Scientist: The target is a type II toxin-antitoxin system HicA family toxin from Myxococcota: MTKKAKLLASIRNNPKDVRFDELVTVLEAVGFVRVRQSGSHAIYQHANHPLELVNLQATKDGKAKPYQVSQVIAVLDRCKLEL

The starting antibody Fv is: VH: EVQLVQSGGDLVQPGGSLRLSCAVSGFTFSNNAMTWVRQAPGRGLEWVSLITTGGTTYYADSVKGRFTISRDNSKNTLYLQMNSLRVEDTAVYYCARNEPIGNRVIGFAYWGQGTLVTVSS VL: DIQMTQSPSALSASVGDRVTITCQASQDISSSVNWYQQKPGKAPKLLIYDASNLYTGVPSRFSGGGSGTDFTFTISSLQPEDIATYYCHQEFSVPFTFGQGTKVELK

Colleague: Every structure here, and every gain, loss or lack of change, is computed rather than measured.

Scientist: Numbering each chain sequentially, with H: for heavy, L: for light and no prefix for the target, what does H:T52I/H:N103G do?

Colleague: It is predicted to be neutral. In CDR-H2, isoleucine only grazes Q45 and P50, as threonine does. In CDR-H3, glycine gives up the asparagine's faint contact with L53 and Q71. The starting design stays.

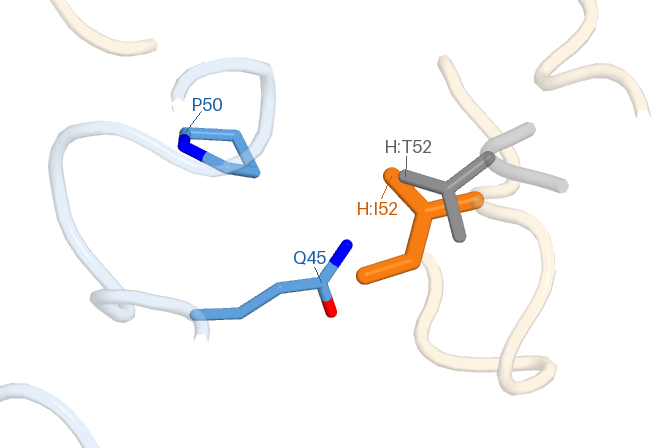
H:T52I beside Q45 and P50, with the old side chain gray, the new one orange and target residues blue. These views use one predicted model apiece and draw its polar contacts as dashes; some don't hold up in repeat predictions, and the text doesn't count them.

Scientist: What about H:G54Q/L:F96L?

Colleague: Again the prediction hardly moves, so neither mutation is kept. Glutamine reaches V35 and R36, and hydrogen bonds appear from H:T56 to Q45 and from L:S30 to the R78 backbone. But leucine only brushes L51, whereas L:F96 rests against both P50 and L51. These effects may cancel.

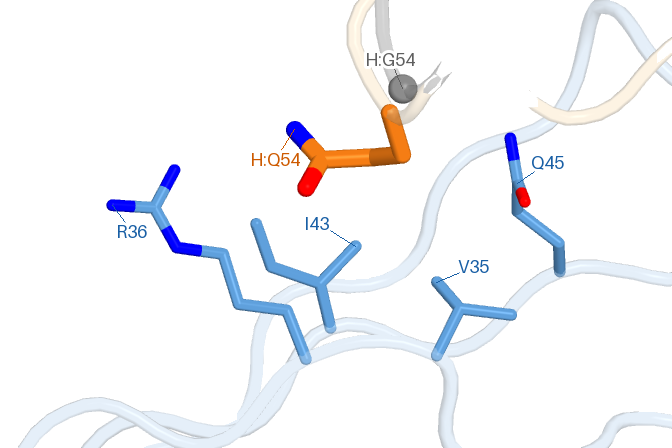
H:G54Q with target residues V35, R36, I43 and Q45.

Scientist: And H:T53N/L:F92Y?

Colleague: That gives a predicted loss. Either residue at H:53 just skims R36. In CDR-L3, tyrosine keeps the phenylalanine's contacts with H49 and C79 and adds a hydrogen bond to the C79 backbone, but no longer lies against K80. That packing may be worth more than the new bond.

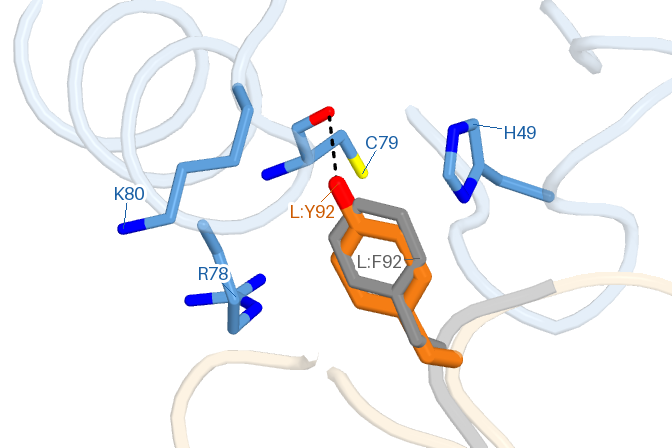
L:F92Y among H49, R78, C79 and K80.

Scientist: How does H:T53N/H:V105T fare?

Colleague: It brings a predicted gain and becomes the best design so far. H:53 trades a faint contact with R36 for one with L53. Threonine, shaped like valine but more polar, stays against L51 while losing the backbone hydrogen bond to it and the packing with L53. These contacts don't explain the gain.

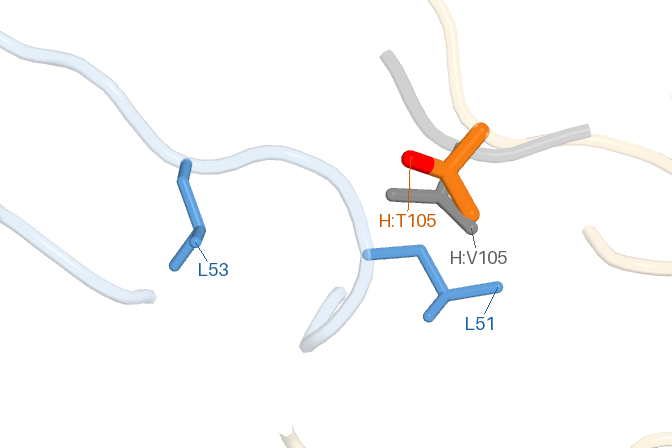
H:V105T next to L51 and L53.

Scientist: Building on that mutant, what does H:T52L/L:D28N give?

Colleague: A loss is predicted. Leucine settles against P50, which threonine only grazes. In CDR-L1, asparagine still touches K80 but lacks the charge for the aspartate's salt bridge, a plausible cause.

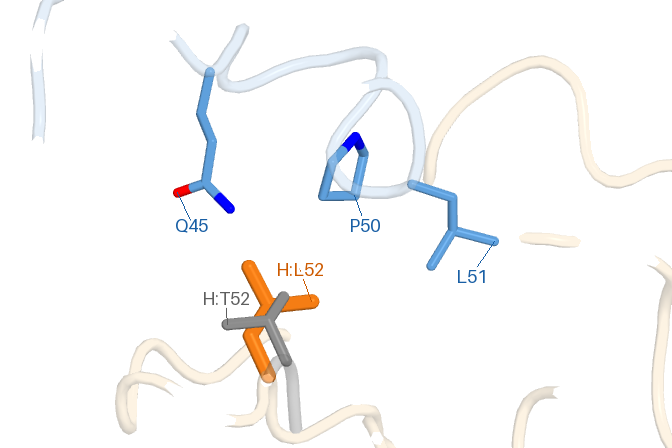
H:T52L near Q45, P50 and L51.

Scientist: What happens with H:T56S/H:Y58F?

Colleague: There is a predicted gain, making this the best design so far. Serine hydrogen-bonds to Q45, which threonine hardly reaches. Phenylalanine keeps the ring against A47 and P50, so that packing needs no hydroxyl. The new bond may help, though neither mutation is seen alone.

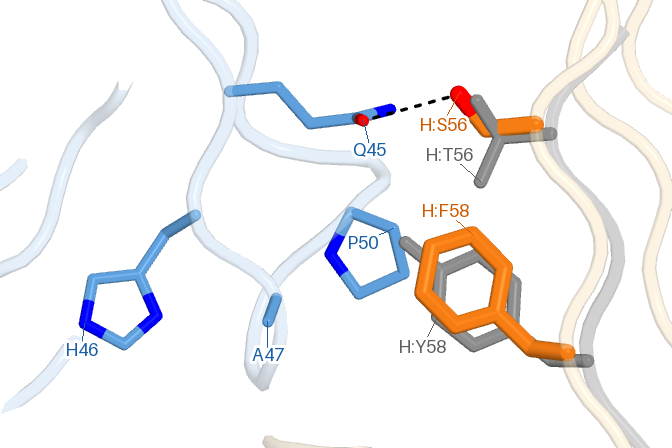
H:T56S/H:Y58F with Q45, H46, A47 and P50.

Scientist: With those carried forward, what about H:T52L/L:F96S?

Colleague: The predicted loss is large. Leucine again meets P50, and H:R104 gains packing with E52, but serine has no stable target contact where phenylalanine covers P50 and L51. A small polar residue probably leaves this hydrophobic pair poorly covered, although H:T52L may contribute.

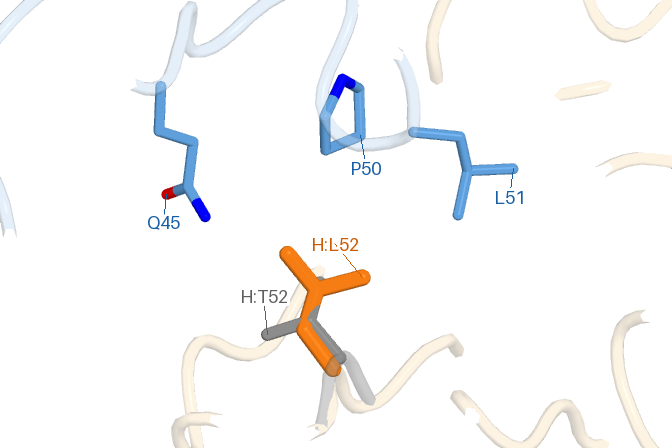
H:T52L alongside Q45, P50 and L51.

Scientist: And L:V94I/L:F96W?

Colleague: No real change is predicted, so the pair isn't kept. Isoleucine preserves valine's backbone hydrogen bond with N48 and its packing against N48 and P50. Tryptophan leaves P50 but stays on L51, where H:N98 now also packs. Keeping both positions hydrophobic may explain the tolerance.

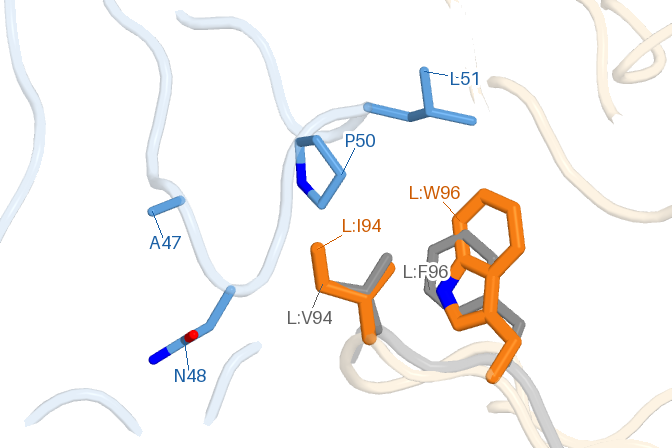
L:V94I/L:F96W beside A47, N48, P50 and L51.

Scientist: What does H:T105V/L:V94L do?

Colleague: It produces a large predicted loss. Both positions keep their partners, L51 for H:105 and N48 and P50 for L:94. Elsewhere, H:F58 gains Q45, but H:L50 loses P50, and H:R104 loses its salt bridge with E52 and its packing with R78. Small changes in side chain may be shifting the wider interface.

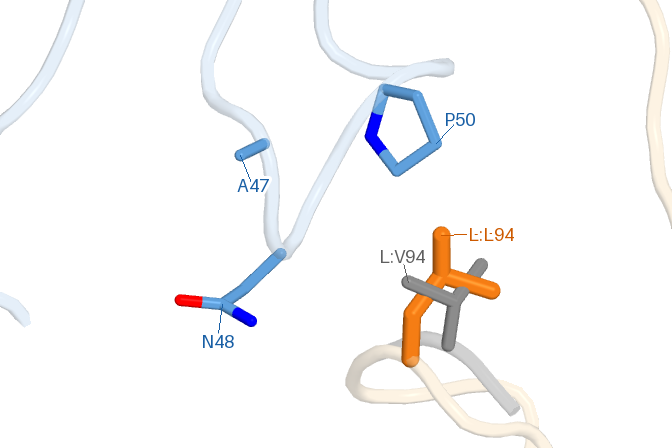
L:V94L with A47, N48 and P50.

Scientist: How about H:N98L/L:V94L?

Colleague: This mutant shows a predicted loss. H:98 only brushes L51 either way. L:L94 adds a hydrogen bond from its backbone to N48, and H:N103 meets R78, yet H:L50 loses its packing with P50 and L51, and H:R104 its salt bridge with E52. Both mutants carrying L:V94L disturb these same residues, suggesting that leucine's shape fits poorly.

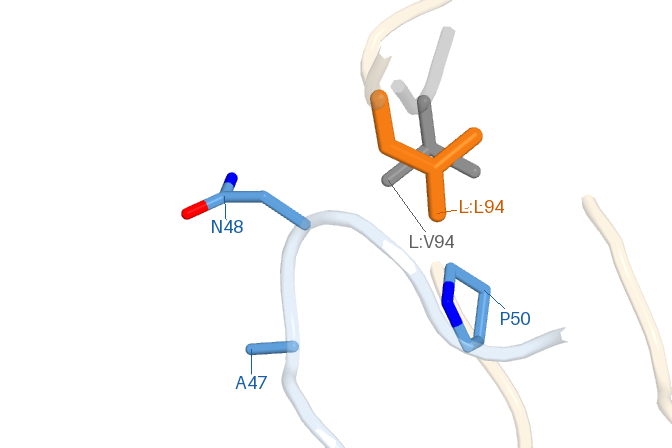
L:V94L near A47, N48 and P50.

Scientist: What comes of H:A33E/L:F92M?

Colleague: A large predicted loss. Methionine keeps H49 and C79 but drops K80, as tyrosine does. The new glutamate in CDR-H1 presses against L51, which alanine hardly touches, and L:E91 packs there too. Carboxylates beside a leucine are probably costly, and a new hydrogen bond from H:N53 to R36 doesn't rescue the mutant.

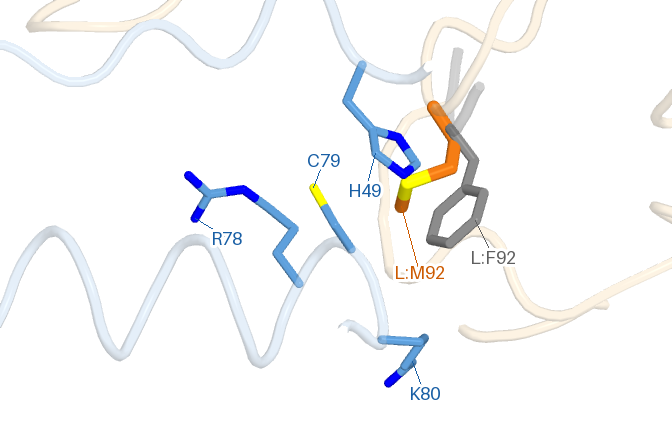
L:F92M among H49, R78, C79 and K80.

Scientist: And H:T105V/L:V94H?

Colleague: Here too the predicted loss is large. Valine still lies against L51, and histidine keeps the backbone bond with N48 and the packing with N48 and P50, so the contacts offer no explanation. Both mutants restoring H:V105 fare badly, hinting that threonine matters, but both also alter L:94.

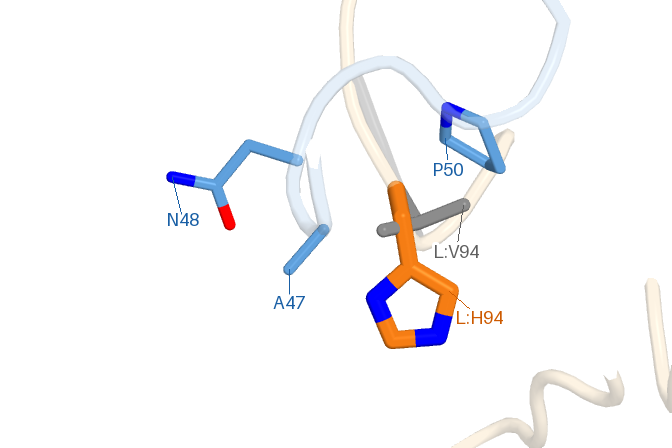
L:V94H beside A47, N48 and P50.

Scientist: What about H:L50F/L:F92M?

Colleague: The prediction is a large loss. Phenylalanine meets P50 and L51 as leucine does, though its bulk may fit less well. Methionine again gives up K80. L:S30 gains a hydrogen bond to the R78 backbone and L:E91 meets L51, without making up the difference.

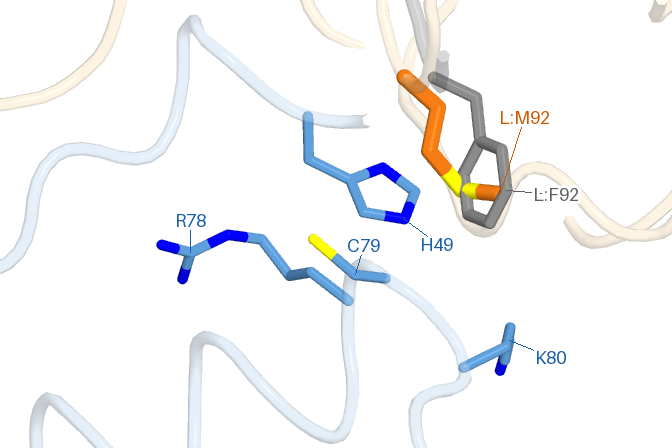
L:F92M with H49, R78, C79 and K80.

Scientist: How does H:F58L/H:N98Q do?

Colleague: It suffers a large predicted loss. Leucine holds P50 but loses A47, whereas the ring spans both. Glutamine, like asparagine, only skims L51. The missing ring is the more visible explanation, though H:N98Q may share the blame.

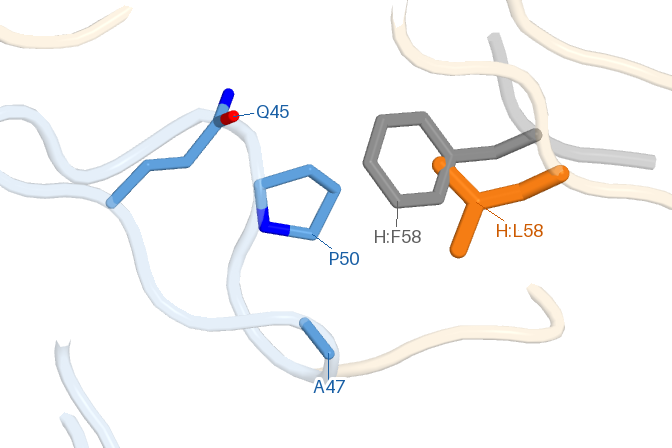
H:F58L near Q45, A47 and P50.

Scientist: And H:L50E/H:N53Y?

Colleague: A large loss is predicted. Tyrosine makes fuller contact with L53 than asparagine does, and L:E91 meets L51. But glutamate at H:50 only grazes L51, where leucine packs against both P50 and L51. Replacing that hydrophobic contact with a charge is a likely cause.

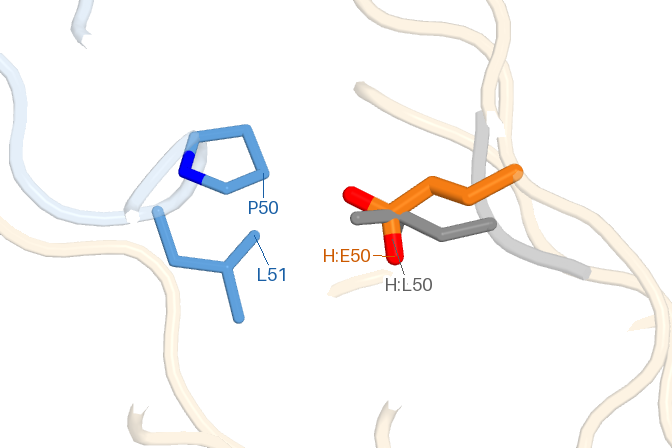
H:L50E next to P50 and L51.

Scientist: What does H:G102D/H:N103G give?

Colleague: It is neutral in the prediction and isn't kept. Neither CDR-H3 position has a lasting target contact before or after, which probably explains the tolerance. Elsewhere, L:S30 gains a hydrogen bond to the R78 backbone.

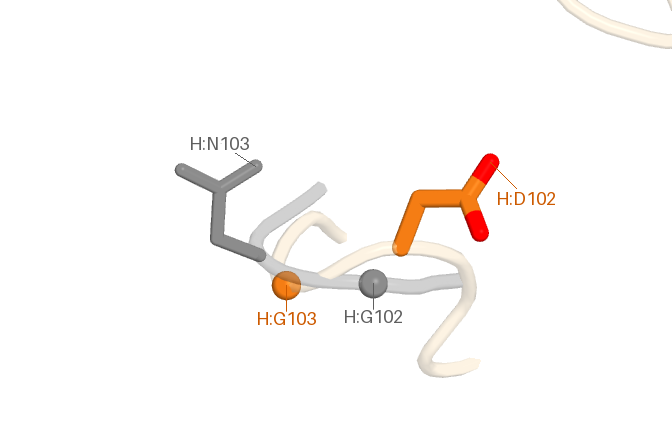
H:G102D/H:N103G, with no target residue close enough to draw.

Scientist: Which design is best overall?

Colleague: The one carrying H:T53N/H:T56S/H:Y58F/H:V105T, with the light chain unchanged. It shows a large predicted gain over the start, and its interface is modelled with confidence. Its sequence is: VH: EVQLVQSGGDLVQPGGSLRLSCAVSGFTFSNNAMTWVRQAPGRGLEWVSLITNGGSTFYADSVKGRFTISRDNSKNTLYLQMNSLRVEDTAVYYCARNEPIGNRTIGFAYWGQGTLVTVSS VL: DIQMTQSPSALSASVGDRVTITCQASQDISSSVNWYQQKPGKAPKLLIYDASNLYTGVPSRFSGGGSGTDFTFTISSLQPEDIATYYCHQEFSVPFTFGQGTKVELK

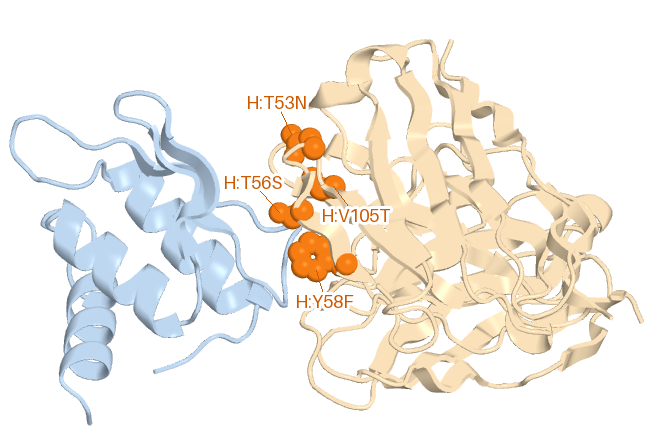
The final complex, with the target pale blue, the binder pale orange and the side chains that differ from the start as orange spheres.

Scientist: So what does this target want from a binder?

Colleague: The predictions favor hydrophobic cover for the loop bearing P50 and L51: leucine at H:50, an aromatic ring at H:58 that also reaches A47, and a sizeable nonpolar residue at L:96. At L:94, whose backbone bonds to N48, they favor beta-branched valine or isoleucine, and at L:92 a phenylalanine spanning H49, C79 and K80.

Around that core, they favor keeping the salt bridges from L:D28 to K80 and from H:R104 to E52, with serine at H:56 bonding to Q45 and threonine at H:105 against L51. They disfavor glutamate at H:33 or H:50, serine at L:96, leucine or histidine at L:94, and tyrosine or methionine at L:92. Since the mutations all come in pairs, each single-position preference remains an inference.